User: I have a 68-residue minibinder designed against a cupin domain-containing protein from Pseudomonas.

Target: MITPRKIALAMMLVSAGTVNASDESQVSIPDYAALQWRPLPNSGAIITYANLSAELTGKGPYTALIKVRRGTRAFAHAHSASISKVVLEGTVFTVVDGIRAEHPKGSVLHFPGGVAHQSGCISAVNCLLYVNQAQGYDVQLTPKAP

Starting binder: MIKNVSKEEMEKIVDDYIEYLKEKAKENGISLFAAYWYHMGAADVYKKGLSDEEADRFYDLLFERLRQ

Modelled complex:
């Protein structure tokens, strides 16, 4: 005794593996007000992120927005994978190889994996960055001056 | 009410913050660097009343000490 309805239900359950729209090659234009902000791992509430594609906390490629409270100064650190950033709001500073530079809105930054840098938000307004990385986000803290 | 923080006063402010960070590092079983990263917001208490220039001096000295 075979019923088409039982087979159809099983096939629908198998299709539950459909990925979220943000994880596929589909157009995604989320409203800014609808973004889900979370604390950046091990940074408390003064640095937060919102996923745009995939998950910053995952292991694979992702894109995200990162919000940095004005006046934040990050101690010297590196990332395991190369990271690209675009300054969307505010002004970010960096220190790399002893060279301090300021990066206003519109600046594009790229840090190869393993390269130590200091950074922070020096504008009167909070800083907002777009971030793209081929692997999940991490922080490797280092005492050595960048 | 003009605040002009001397070198010695700044060293004490930074040392007091570092003492706080050492306590957090011990409580949580983490490095001093991780304690700073996690507790960056607490610096607001120690920076209270500092000018922008003095806040820069605070972080320069703090990060110099953290690298030691």
């Amino acid at each position: 005794m075979i019923t088409p309805r039982k087979i159809a239900l099983a096939m629908m359950l198998v299709s539950a593996g459909t990925v979220n729209a943000s994880d596929e090659s589909q157009v995604s234009i989320p409203d800014y007000a609808a973004l889900q902000w979370r604390p950046l791992p091990n940074s408390g509430a003064i640095i937060t992120y919102a996923n745009l594609s995939a998950e910053l906390t995952g292991k694979g490629p992702y894109t995200a927005l990162i919000k940095v409270r004005r006046g934040t100064r990050a101690f010297a650190h590196a990332h395991s994978a190369s990271i690209s950033k675009v300054v969307l709001e505010g002004t970010v500073f960096t220190v790399v190889d002893g060279i301090r530079a300021e990066h206003p809105k519109g600046s594009v930054l790229h840090f190869p994996g393993g390269v130590a840098h200091q950074s922070g938000c020096i504008s009167a307004v909070n800083c907002l960055l777009y971030v793209n990385q081929a692997q999940g986000y991490d922080v490797q803290l280092t005492p050595k001056a960048p | 009410m003009i605040k002009n923080v001397s070198k010695e006063e700044m060293e004490k402010i930074v040392d007091d913050y570092i003492e706080y960070l050492k306590e957090k590092a011990k409580e949580n079983g983490i490095s001093l660097f991780a304690a700073y990263w996690y507790h960056m917001g607490a610096a607001d208490v120690y920076k209270k009343g500092l000018s922008d220039e003095e806040a820069d001096r605070f972080y320069d000295l703090l990060f110099e000490r953290l690298r030691q």

How does it sit?

Model: All structures and outcomes here are computed predictions, with no laboratory measurement behind them. On binder helix 2, F33 and Y36 rest against target F75, W37 meets target A74, H77, V139 and L141, and D44 pairs with target R69. On helix 3, D56 and Y59 engage target R73, while F63, L66 and R67 gather around target F75.

User: Does A34W+M40V+D44Y favour binding or disfavour it?

Model: It is predicted to disfavour it. In the parent, M40 lies against target I46 and I47. Valine has less reach, tyrosine cannot keep D44's salt bridge, and W34 adds bulk near target L141. Any of these could matter, but the variant has no reliable placement.

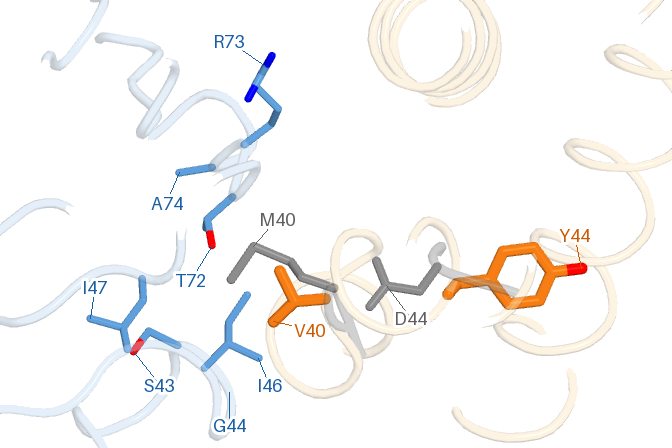
M40V+D44Y near target I46, I47 and T72, with old side chains gray, new ones orange and target residues blue. Throughout, dashed lines are the polar contacts of just the one model drawn; the text counts only contacts that most of the models share.

User: Rate D44N+D56S+L66I: helps, hurts, or neutral?

Model: It hurts predicted binding badly, leaving no dependable docking. Neutralising D44 and D56 removes the charges that pair with target R69 and R73, a plausible cause, though I66 also changes the shape offered to target F75.

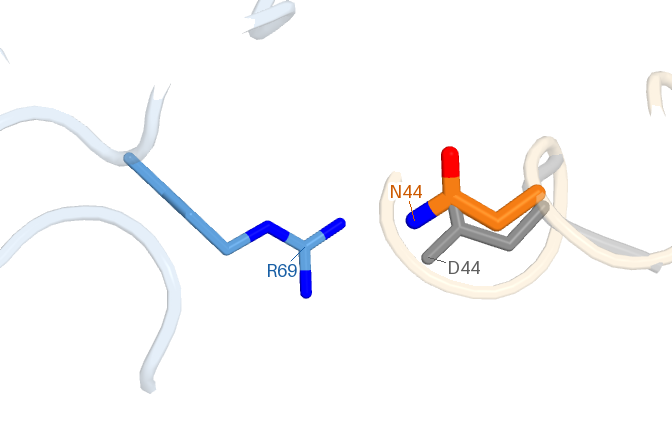
D44N beside target R69, overlaid on the parent's pose.

User: My colleague thinks F33L+Y59K+L66H binds more poorly than the parent. Is that true?

Model: Yes, far more poorly in the prediction. Two hydrophobic partners of target F75 change, and lysine replaces the ring lying against target R73. Like charges may repel there, although the new contacts are uncertain.

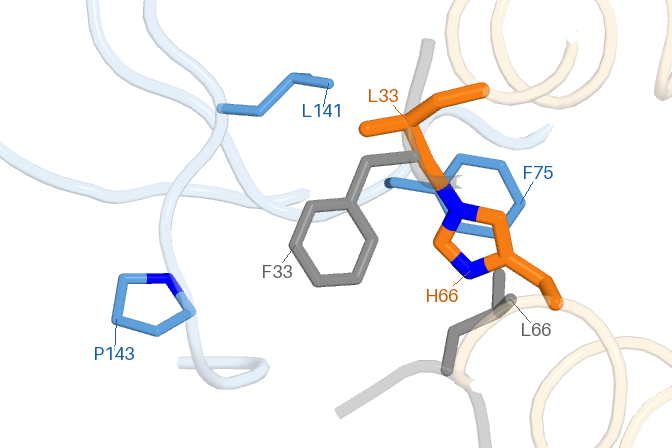
F33L+L66H with target F75, L141 and P143.

User: Should I expect W37F+D44S+F63M to boost binding?

Model: No, expect a steep decline. The variant finds no convincing fit. It shrinks W37, removes the acid facing target R69, and gives up the F63 ring that spans target R73, A74, F75 and Q118. Their separate costs are unknown.

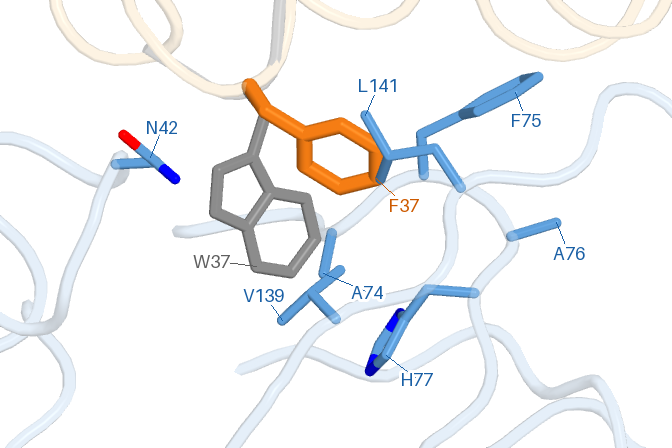
W37F on the parent's pose, among target A74, H77, V139 and L141.

User: Explain what Y36F+F63R+L66I does to binding.

Model: It severely impairs modelled binding, and the placement becomes unreliable. F36 lacks the hydroxyl that lets Y36 hydrogen-bond to the backbone of target R73, and R63 may bring an unwelcome positive charge beside that arginine.

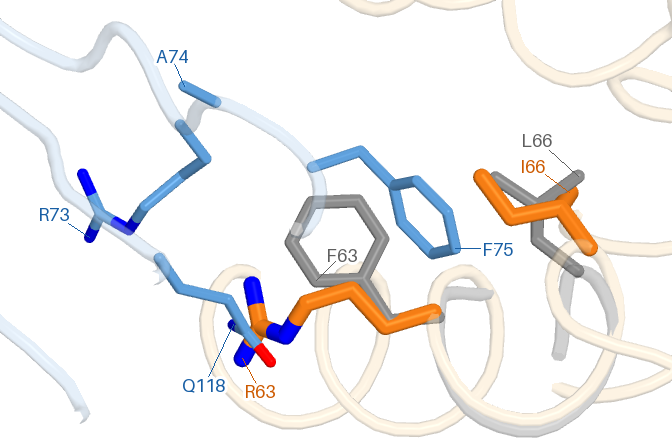
F63R+L66I on the parent's pose, near target R73, F75 and Q118.

User: Does F33L+D56N+Y59R favour binding or disfavour it?

Model: The prediction strongly disfavours it, with no settled complex. Target R73 loses its acidic partner D56 and is offered another arginine in place of Y59, probably a poor electrostatic match. L33 also removes a ring from beside target F75.

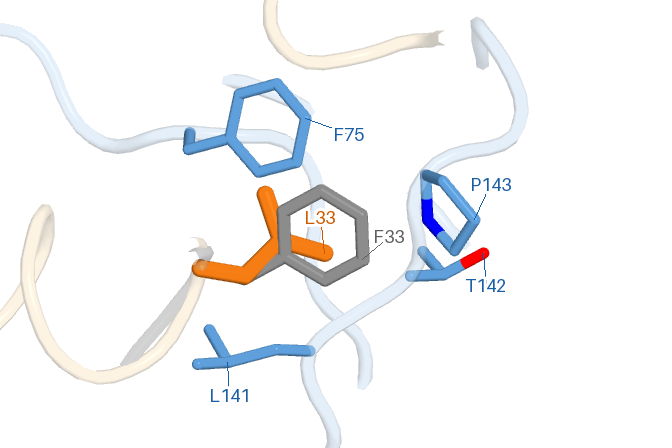
F33L on the parent's pose, beside target F75, L141 and P143.

User: How would you rate F33V+G41S+Y59K?

Model: It hurts greatly in the model. Valine shortens the side chain facing target F75, L141 and P143, serine adds one where G41 grazes target I46 and R69, and lysine again threatens repulsion with target R73. No trustworthy arrangement emerges to distinguish these.

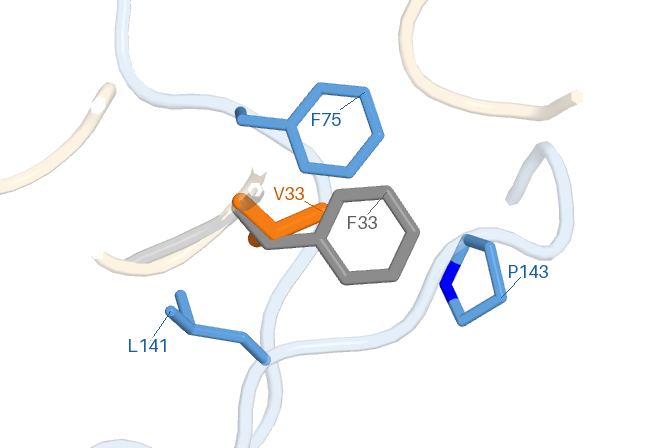
F33V on the parent's pose, with target F75, L141 and P143.

User: Is I18V+F33P+Y38E a weaker binder, as my colleague suspects?

Model: No, it is predicted to bind much more strongly, and it becomes the parent. P33 keeps contact with target F75 but leaves target L141 and P143. E38 touches target N42, as Y38 did, and adds a hydrogen bond between their backbones. Position 18, on helix 1, has no lasting target contact. Elsewhere, binder K47 gains a hydrogen bond to the backbone of target G71, and binder D60 a salt bridge with target R100. Proline's rigidity may help seat helix 2, but no mutation is isolated.

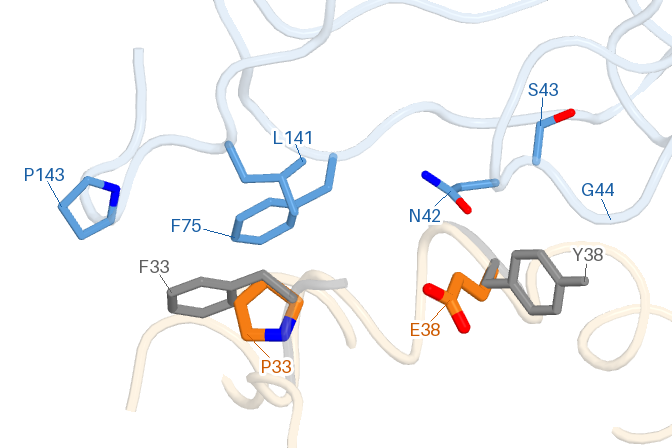
F33P+Y38E with target N42, F75, L141 and P143.

User: Should I expect a boost from A34V+L66I+R67I?

Model: No, expect a large drop. L66 and R67 both lean on target F75, and R67 also reaches target A145. All three replacements are beta-branched, which could strain the helices and spoil that packing, though the variant's position is unresolved.

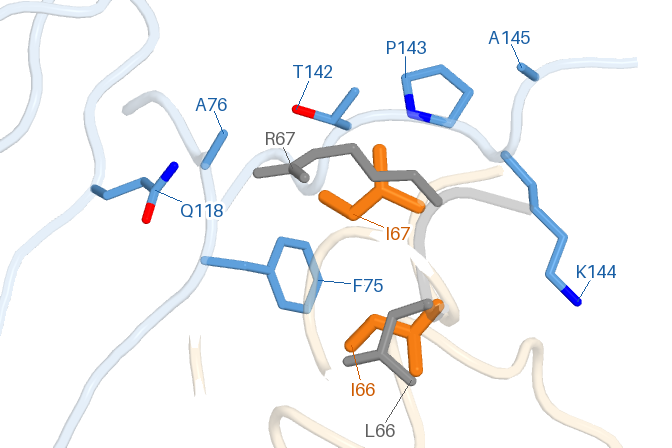
L66I+R67I near target F75, P143 and A145.

User: What does K47F+D56S+F63Y do to binding?

Model: It sharply impairs predicted binding, with no credible docking. Phenylalanine cannot supply K47's hydrogen bond to target G71, serine cannot form a salt bridge with target R73, and Y63 adds a hydroxyl at a closely packed site.

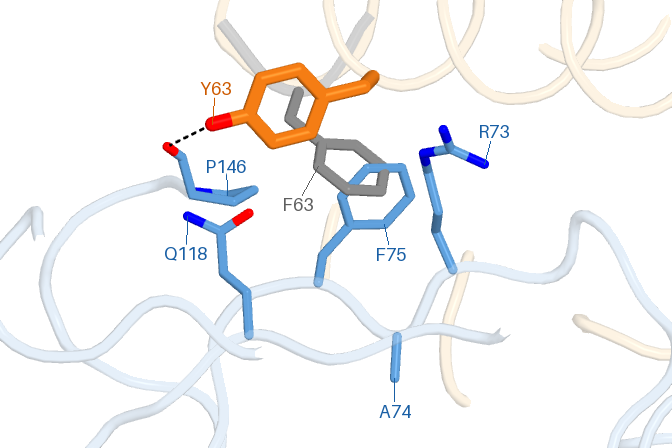
F63Y among target R73, A74, F75 and Q118.

User: Is K47A+D60N+F63A favourable or unfavourable?

Model: Very unfavourable, as computed. The variant gives up the side chains bonding to target G71 and R100, and alanine probably leaves a hollow where F63 covered target F75. Its own contacts cannot be assigned.

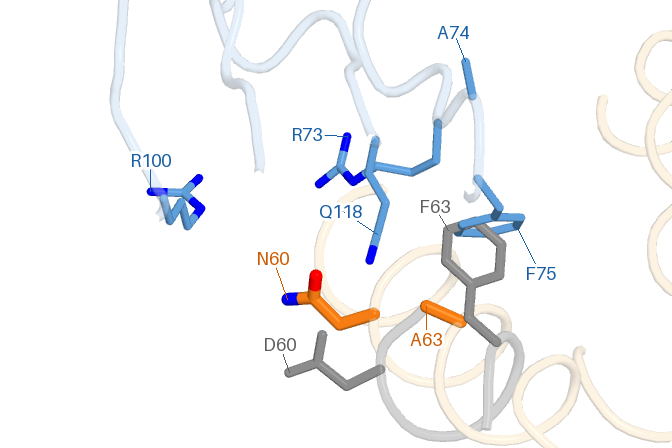
D60N+F63A with target R73, F75, R100 and Q118.

User: Rate P33L+M40Y+F63M.

Model: It hurts heavily in the prediction, and no clear binding mode remains. Tyrosine may be too bulky where flexible M40 fits against target S43 and I47, but losing the proline or the F63 ring could matter as much.

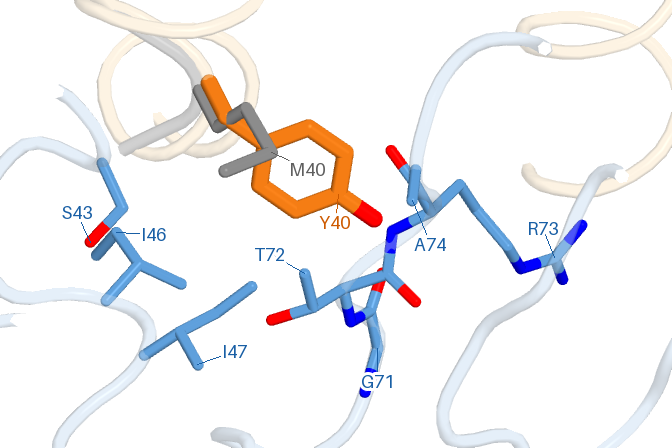
M40Y on the parent's pose, near target S43, I46, I47 and T72.

User: My colleague expects G41L+D60E+F63Y to bind more poorly. Do you agree?

Model: Yes, predicted binding is far weaker. E60 keeps its charge yet loses target R100, and binder M40 loses target I47. Y63 hydrogen-bonds to the backbone of target R73 and A74, so new bonds do not guarantee improvement. L41, like glycine, only skims target I46 and R69, though its bulk might shift helix 2.

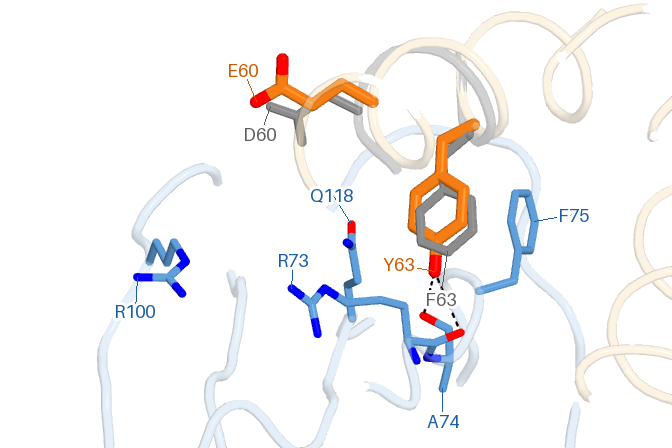
D60E+F63Y with target R73, A74, F75 and R100.

User: Is V5Y+A34E+K48Y likely to boost binding?

Model: No, expect a decline. E34 meets target L141 more fully than alanine did, and binder Y46 gains contact with target R70, but binder K47 loses its bond to target G71. That loss may outweigh the gains. Loop positions 5 and 48 have no persistent target contact before or after.

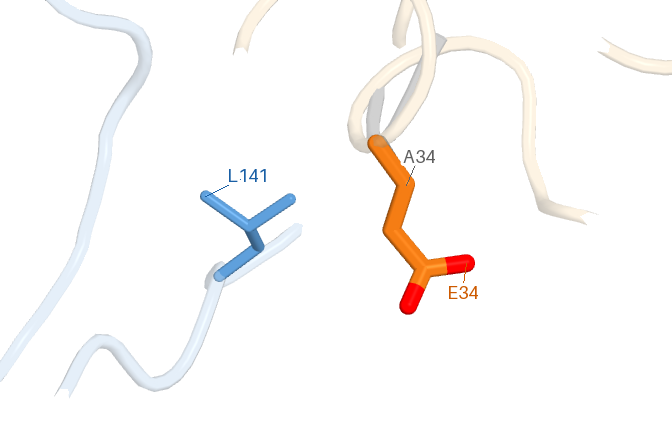
A34E beside target L141.

User: Explain the effect of K12Q+D16N+E38Y.

Model: It leaves predicted binding about unchanged, and the parent stays. Positions 12 and 16 lie on helix 1, off the interface. Y38 still touches and hydrogen-bonds to target N42, suggesting that glutamate here was not essential to the earlier gain.

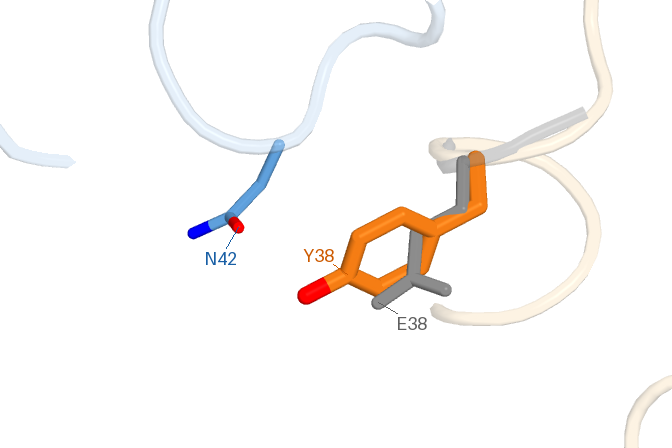
E38Y beside target N42.

User: Does M40E+D44Q+Y59F favour binding or disfavour it?

Model: It is computed to disfavour it strongly, with no secure placement. E40 would put a charge against hydrophobic target I47, Q44 forfeits the salt bridge with target R69, and F59 lacks the hydroxyl for the parent's bond from Y59 to the backbone of target G71.

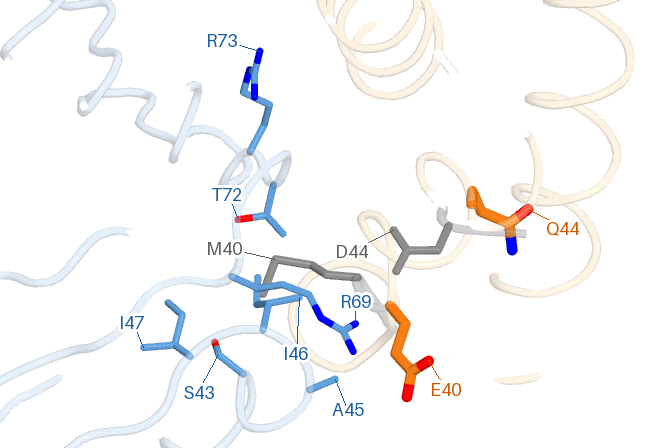
M40E+D44Q near target S43, I47 and R69.

User: Rate A34K+W37M+L50M: helps, hurts, or neutral?

Model: It helps predicted binding, and all three mutations are kept. Where A34 only brushed target L141, K34 hydrogen-bonds to target N42. M37 retains target A74 and L141 and adds target F75, while giving up W37's other contacts. Binder M40 gains target T72, binder D60 loses its bridge to target R100, and loop position 50 stays off the interface. A slimmer residue at 37 may let helix 2 settle while lysine takes over target N42, but the credit cannot be divided.

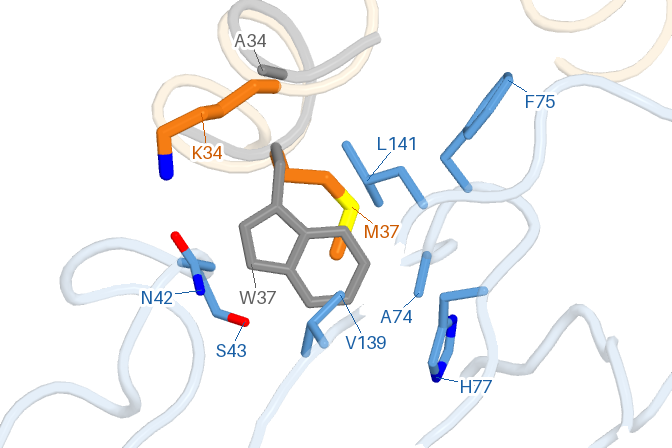
A34K+W37M with target N42, A74, F75 and L141.

User: Which design is best overall?

Model: That variant, which carries I18V+F33P+A34K+W37M+Y38E+L50M. It has a confidently modelled interface and is predicted to bind far better than the start.

Final binder: MIKNVSKEEMEKIVDDYVEYLKEKAKENGISLPKAYMEHMGAADVYKKGMSDEEADRFYDLLFERLRQ

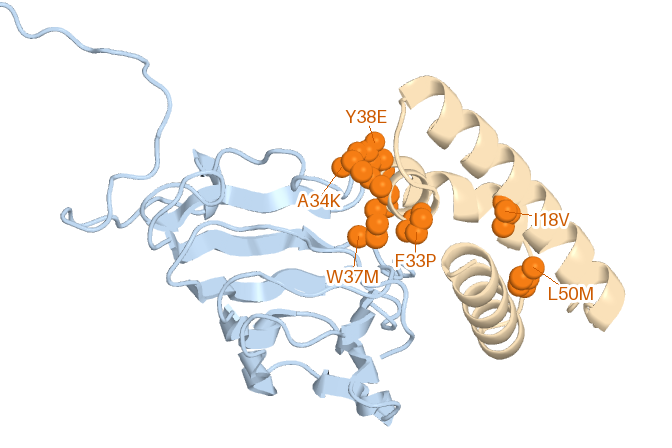
The final complex, with the target pale blue, the binder pale orange and side chains changed from the start as orange spheres.

User: What does this target want from a binder?

Model: The predictions favour a largely hydrophobic collar around target F75, made of binder P33, Y36, M37, F63, L66 and R67, with flexible M40 against target I46 and I47. Around it, they favour acids at binder 44 and 56 for target R69 and R73, Y59 alongside target R73, and hydrogen-bond donors at 34, 36 and 47 for target N42 and the backbones of target R73 and G71. Binder position 38 appears to accept glutamate or tyrosine, and the bridge to target R100 seems dispensable.

They argue against neutralising binder D44 or D56, placing positive charge at 59 or 63, and replacing M40, F63 or L66. Because every mutation came with others, these preferences are inferences from combinations.